# Substitutions in a minibinder against CheW

The target is the chemotaxis protein CheW from Lentibacillus.

Target sequence: MDEMIKVIVCQLDNQTYGVDVQHVLSIEEMTSLTPVPKASEFIKGILYLRGDMIPVIDLKERLEIRGQKNASTQRIVIVMLDDVQAGFIVDAATDVIDIETSTIEEAPELLGSIDKTFIQGVAKRENDILILLDLVKVLNFEETNEVKQLEEDLSEAQETN

Starting binder sequence: NEKERQLRQLFRLYLFFFRAMLSSFYKKIDDDDDEEEIEEFLEELEEFIEFFREIYEEIMNNQ

The two are predicted to dock like this:
Amino acid sequence: MDEMIKVIVCQLDNQTYGVDVQHVLSIEEMTSLTPVPKASEFIKGILYLRGDMIPVIDLKERLEIRGQKNASTQRIVIVMLDDVQAGFIVDAATDVIDIETSTIEEAPELLGSIDKTFIQGVAKRENDILILLDLVKVLNFEETNEVKQLEEDLSEAQETN
Amino acid sequence: NEKERQLRQLFRLYLFFFRAMLSSFYKKIDDDDDEEEIEEFLEELEEFIEFFREIYEEIMNNQ
Repeated sequence: MDEMIKVIVCQLDNQTYGVDVQHVLSIEEMTSLTPVPKASEFIKGILYLRGDMIPVIDLKERLEIRGQKNASTQRIVIVMLDDVQAGFIVDAATDVIDIETSTIEEAPELLGSIDKTFIQGVAKRENDILILLDLVKVLNFEETNEVKQLEEDLSEAQETN
Repeated sequence: NEKERQLRQLFRLYLFFFRAMLSSFYKKIDDDDDEEEIEEFLEELEEFIEFFREIYEEIMNNQ
């Protein structure tokens, strides 16, 4: 039995990407965000939405896609992944389509400048190729034992000061 | 109840930004003589903590 997933079609620069609707809570108009001091460049700030505090990421910057800075069609796609809310700025959110999971293929080695780790797979459509994003990987900044050890060391240094 | 929910959100938000900050710092550090980078990181961390402390105080005072 073939499984189907619903995917939101998003634009990042001149390329079409897909985001699994299952994780999407809403699509919001672009608005001003509360900046966070010393945040990474791809993290644009905090969106206060209906009583929630949601971190917002510029998806093009996170994926290191070069593109135009301002688009009047920009939207914030709000997602929930394992109790983590986050917003993703996209250049446009244009359609919702059904994709048969059996037609999803591994991303090819040469897929432009995008790091393959952010890609769940590629789905062929009649007129184009849809790149499916792995939102778990997009939200995972780094996992190393060295980072965890540094956190412990810095906590001890603050205490002695 | 609502205050408790907001505080859990604040903590998750703090961790979200803190992990990104650590990742950026780790890319800068390369050997044992990075005392200047560590000191700068600690200064940035103080600003970061103060930002989230102000949000914490807002939650505790407005409910």

Every structure and every effect on binding described here comes from computation rather than experiment.

## F16→W

The starting design is the first template, the best design so far, against which each mutant is judged. Its F16, in helix 1, lies against target residues I43, P55, I57, L139 and F141. Does F16→W weaken predicted binding?

Result: Yes, it does. The mutant cannot be placed on the target with confidence, so its contacts are unknown. Tryptophan's double ring may be too bulky for this hydrophobic pocket.

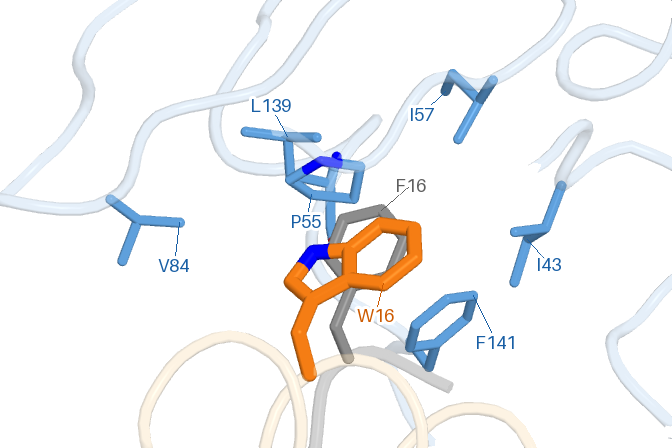
F16→W near target I43, P55, I57 and F141, with the old side chain gray, the new one orange and target residues blue. Here and below, any dashes link polar atoms that lie close in one sampled model; the discussion ignores those that don't recur across predictions.

## L13→A

Binder L13, a turn earlier in helix 1, rests on target I46, M53 and P55. True or false: L13→A makes the design a weaker predicted binder.

Result: True, it becomes weaker, and the model finds no trustworthy bound arrangement. Alanine's lone methyl group probably cannot cover the nonpolar patch that leucine fits.

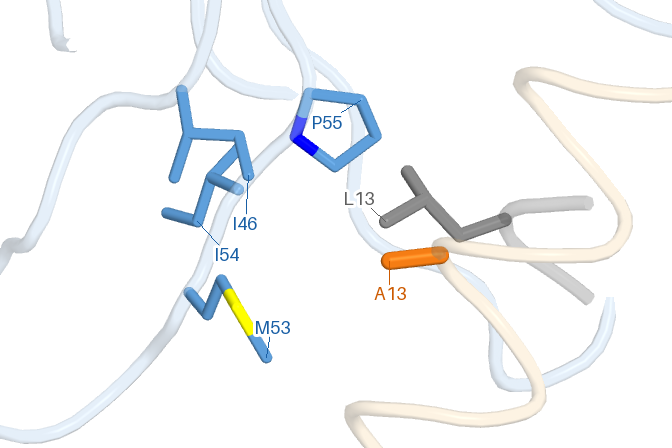
L13→A beside target I46, M53, I54 and P55.

## F16→G

The template still has F16 in the pocket around target I43, P55 and F141. Is F16→G a gain or a loss for predicted binding?

Result: Seemingly a large loss, and how the mutant would dock is uncertain. Glycine leaves the pocket empty and tends to destabilize helices. Since tryptophan also loses, the site appears to suit a group of phenylalanine's size.

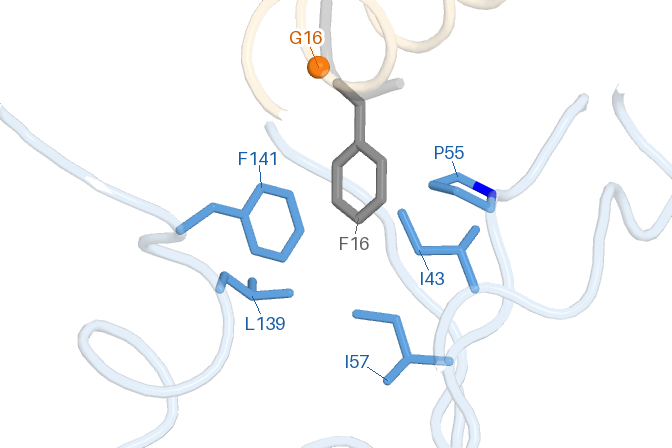
F16→G, overlaid on the template's pose, with target I43, P55, I57, L139 and F141.

## R5→K

Near the start of helix 1, binder R5 forms a salt bridge with target D52 and a hydrogen bond to the backbone of target G51. Does R5→K enhance modelled binding?

Result: No, it is essentially unaltered, and the template stays. Lysine keeps the salt bridge but loses the hydrogen bond, while binder F17 leaves target A39. The shared positive charge may be enough here.

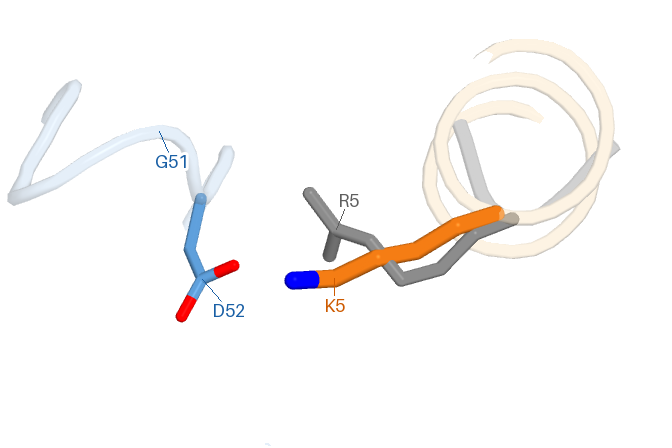
R5→K next to target G51 and D52.

## F52→Y

Binder F52, in helix 2, touches target V36. Is the F52→Y mutant expected to bind worse?

Result: No, about equally. Tyrosine makes no lasting contact with the target, and binder F16 and F17 lose target I43 and A39, respectively. The contact between F52 and V36 seems to be peripheral.

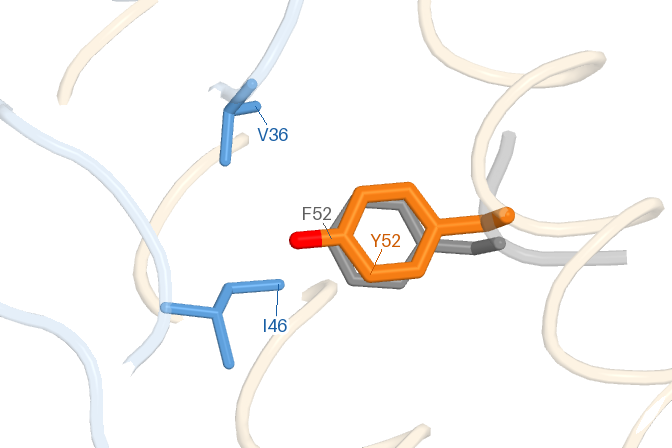
F52→Y with target V36 and I46.

## E44→D

Binder E44, in helix 2, lies against target K38 without forming a salt bridge. In the model, does E44→D tighten or loosen the complex?

Result: It tightens the modelled complex greatly, and this mutant becomes the template. D44 keeps the contact with K38 and adds a salt bridge to it. Aspartate has the same charge as glutamate but is one carbon shorter, which probably positions its carboxylate better against the lysine.

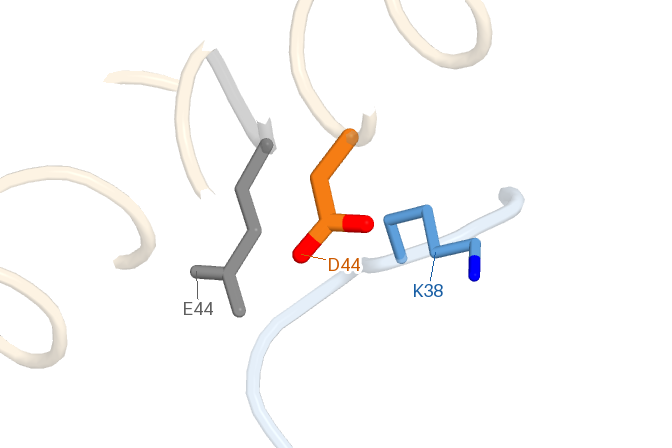
E44→D facing target K38.

## L13→F

In the template, which now carries D44, L13 still meets target I46, M53 and P55. Does L13→F weaken predicted binding?

Result: Yes, severely, and no reliable docking emerges. A rigid ring may crowd this patch. With alanine losing too, the position seems to need a close fit, and hydrophobicity alone is insufficient.

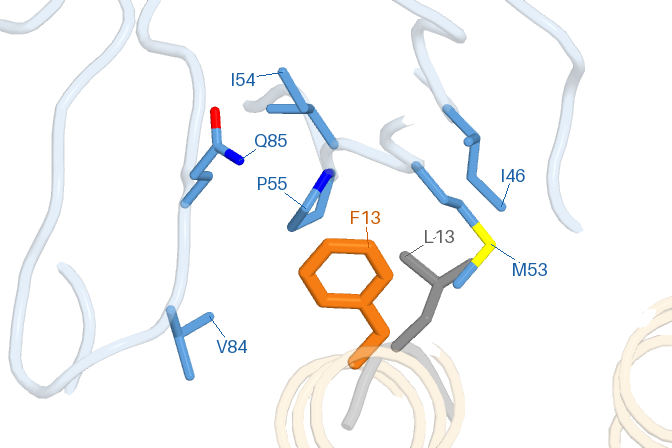
L13→F among target I46, M53, P55 and V84.

## F51→M

From helix 2, binder F51 covers target T34, V36, P37 and I46. True or false: F51→M makes the design a weaker predicted binder.

Result: True, it becomes much weaker. Methionine reaches only V36 and P37. Binder F17 also loses target A39 and G45, and the salt bridge from binder D44 to target K38 disappears. A slender, flexible chain probably cannot replace the broad ring, which may also steady neighboring contacts.

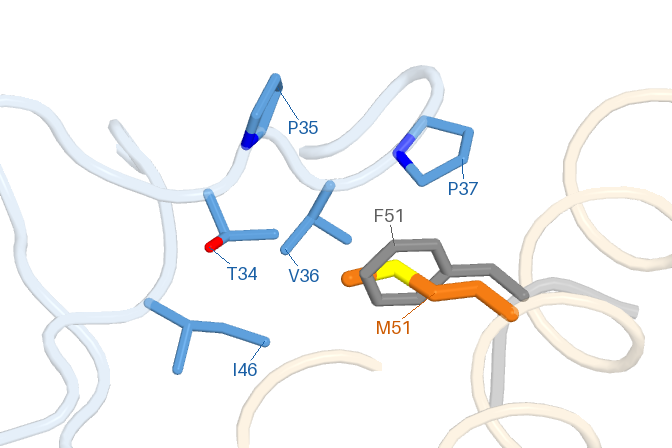
F51→M with target T34, V36, P37 and I46.

## M21→L

Binder M21, in helix 1, leans against target K38. Is M21→L a gain or a loss for predicted binding?

Result: Seemingly a large loss. Leucine only grazes K38. Methionine's longer, unbranched chain may lie better along the lysine's hydrocarbon stem, although this one contact hardly explains so large an effect.

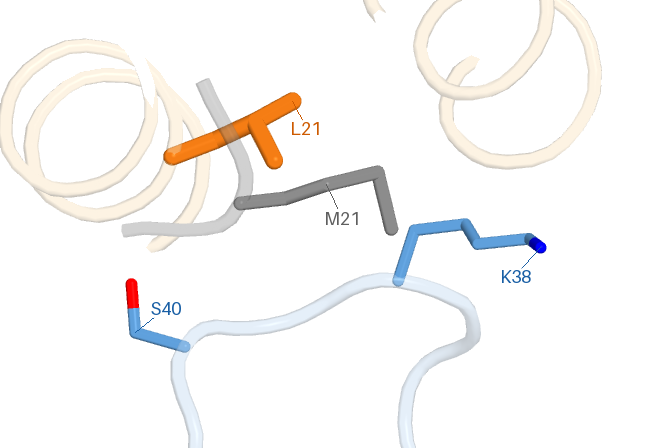
M21→L near target K38 and S40.

## S24→D

Further along helix 1, binder S24 makes only marginal contact with S40 in a target loop. Does S24→D enhance modelled binding?

Result: Yes, it does, and the template now carries both D24 and D44. Aspartate forms a hydrogen bond with S40. Its carboxylate is a good acceptor and extends further than serine's hydroxyl, which likely turns a glancing contact into a useful one.

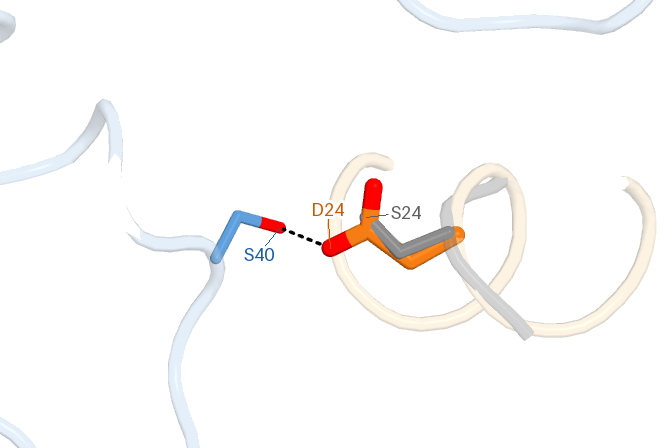
S24→D beside target S40.

## L10→V

Binder L10, in helix 1, just brushes target M53. Is the L10→V mutant expected to bind worse?

Result: No, about equally, so the template keeps leucine. Valine sits more fully against M53, but this small nonpolar contact apparently adds little.

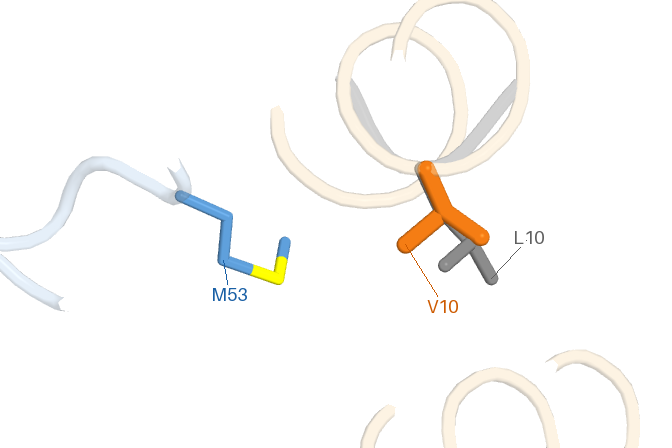
L10→V next to target M53.

## Y26→R

Binder Y26, late in helix 1, has no persistent contact with the target. In the model, does Y26→R tighten or loosen the complex?

Result: Neither; the modelled complex is about as tight. R26 forms a salt bridge with target E146, and binder R19 gains one with target E142, while binder A20 loses target I43. Charge pairs at the rim may gain little because water competes for them.

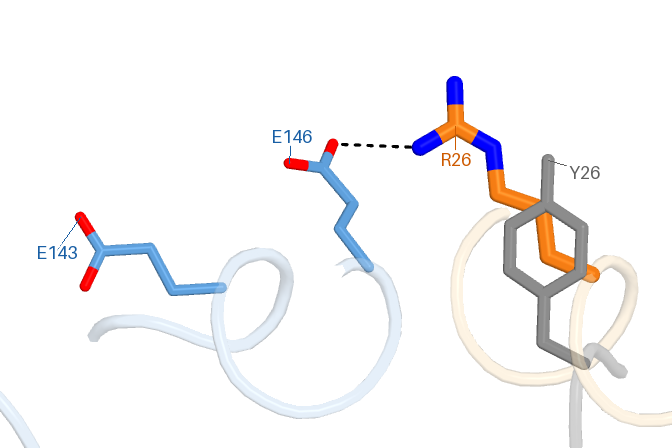
Y26→R with target E143 and E146.

## A20→F

Binder A20, in helix 1, touches target I43 and F141, and its backbone forms a hydrogen bond with target S40. Does A20→F weaken predicted binding?

Result: Yes, it does. The ring contacts target F42, I43, L139 and N140, but the position loses F141 and the hydrogen bond. Binder F16 also loses target I43 and V84, and binder F17 loses A39. The added bulk probably pushes the helix out of its close fit.

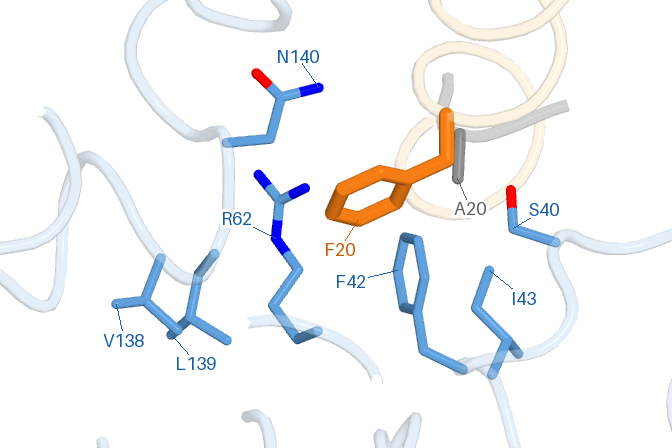
A20→F among target S40, F42, I43, L139 and N140.

## F17→L

Binder F17, in helix 1, spreads across target V36, A39, I43, G45, I46 and P55. True or false: F17→L makes the design a weaker predicted binder.

Result: False; its predicted binding barely shifts, and the template keeps F17. Leucine retains only V36 and I43. Binder F16 and A20 both lose target I43, and F16 also loses A86. The contacts do not explain this tolerance, though leucine may bury enough nonpolar surface.

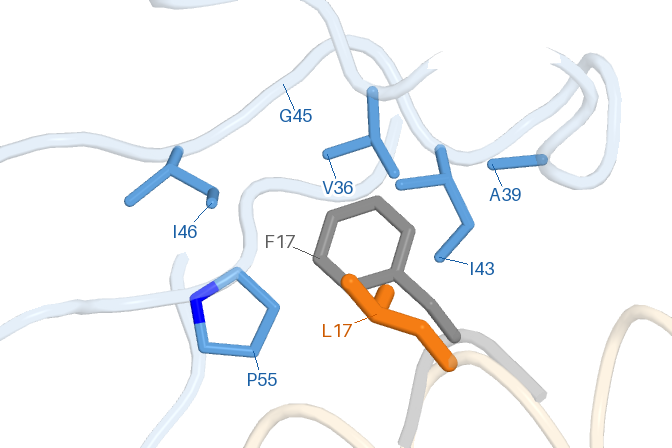
F17→L with target V36, A39, I43, G45, I46 and P55.

## L22→I

Binder L22, in helix 1, makes no regular contact with the target. Is L22→I a gain or a loss for predicted binding?

Result: Seemingly neither. Isoleucine also stays clear of the target, and binder A20 loses target I43. Exchanging similar side chains outside the interface presumably changes little.

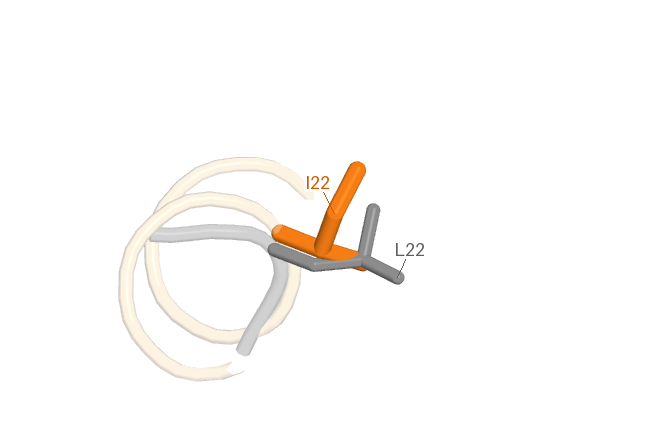
L22→I, with no target residue near enough to show.

## Y26→L

The template still has Y26, with no settled partner on the target. Does Y26→L enhance modelled binding?

Result: No, it is essentially unaltered. Leucine finds no partner either, which suggests that tyrosine's ring and hydroxyl are dispensable for the interface.

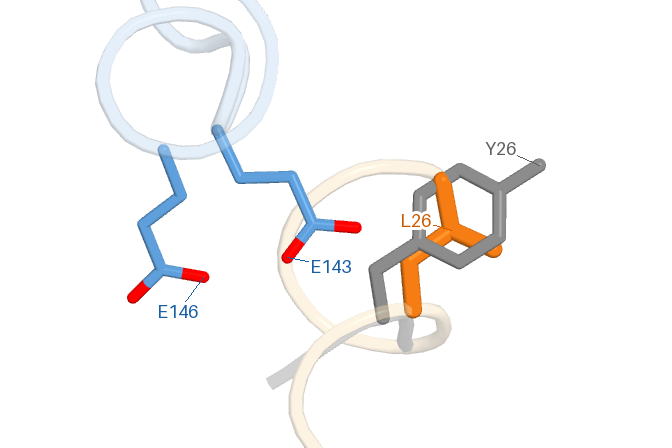
Y26→L with target E143 and E146.

## Y26→H

Here histidine, a smaller polar ring, replaces the same unengaged binder tyrosine. Is the Y26→H mutant expected to bind worse?

Result: No, about equally. Histidine touches target T144 to no evident benefit. Arginine, leucine and histidine all perform like tyrosine, so this position appears largely indifferent to chemistry.

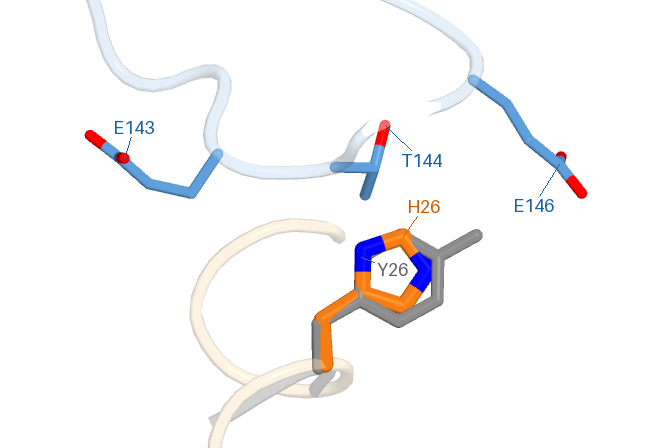
Y26→H near target E143, T144 and E146.

## K27→A

Binder K27, late in helix 1, only skims target E143. In the model, does K27→A tighten or loosen the complex?

Result: Neither; modelled binding hardly changes, and the template stays. Alanine has no stable target contact. Binder R19 gains a salt bridge with target E142, and binder A20 loses target I43. The lysine's faint contact probably contributes little.

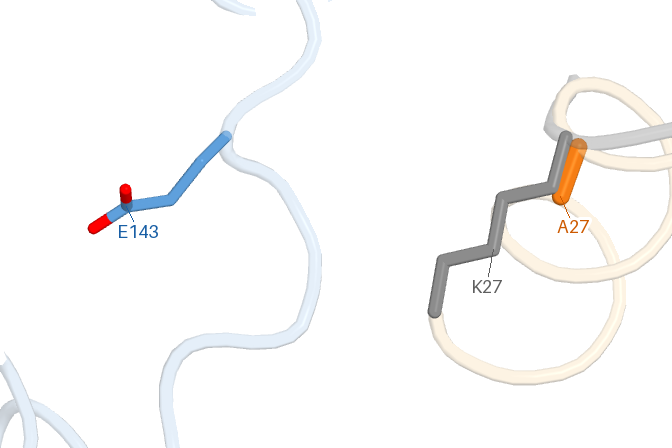
K27→A with target E143.

## F51→L

The template's F51 spans target T34, V36, P37 and I46. Does F51→L weaken predicted binding?

Result: Yes, greatly. Like methionine, leucine keeps V36 and P37 but misses T34 and I46. Binder L13, F16 and F17 also lose target M53, I43 and A39, respectively. Both aliphatic substitutions lose the same direct contacts, suggesting that the site needs the ring's breadth.

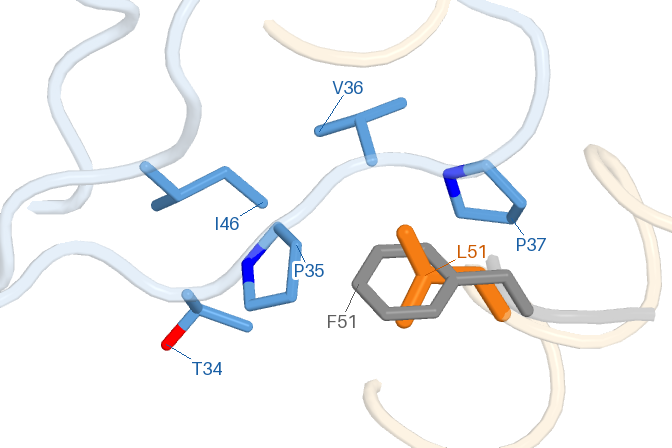
F51→L with target T34, V36, P37 and I46.

## The final design and what CheW favors

The best design carries E44→D and S24→D. It is predicted to bind far better than the starting design, and its interface is modelled with confidence.

Final binder sequence: NEKERQLRQLFRLYLFFFRAMLSDFYKKIDDDDDEEEIEEFLEDLEEFIEFFREIYEEIMNNQ

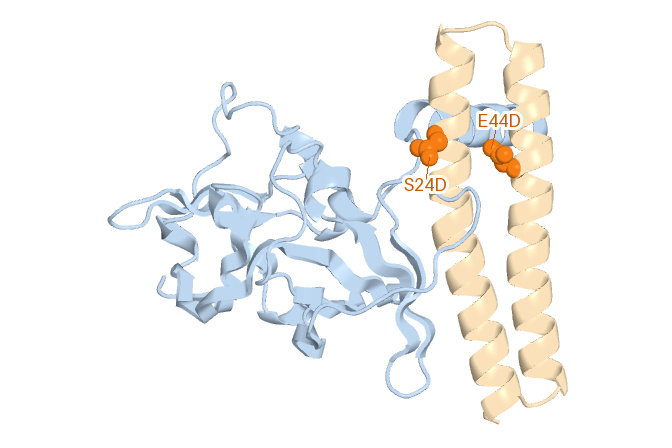
The final complex, with the target pale blue, the binder pale orange and the side chains that differ from the start as orange spheres.

The predictions favor a closely fitted hydrophobic core. Binder position 13 prefers leucine against target I46, M53 and P55. Position 16 prefers phenylalanine in the pocket around target I43, I57, L139 and F141, and position 51 prefers phenylalanine across target T34, V36, P37 and I46. Position 20 does better with alanine than with a bulky ring, and position 21 with methionine than with leucine. F17 makes extensive contacts yet tolerates leucine.

Around that core, the predictions favor aspartate at binder position 44, pairing with target K38, and at position 24, hydrogen bonding to target S40. Either arginine or lysine at position 5 can pair with target D52. Binder Q9 also hydrogen bonds to D52, but is untested.

The substitutions tried at binder positions 10, 22, 26, 27 and 52 make little predicted difference, even when they add contacts. The changes to avoid are shrinking or enlarging residues 13 and 16, adding bulk at 20, putting leucine at 21 and giving up the ring at 51.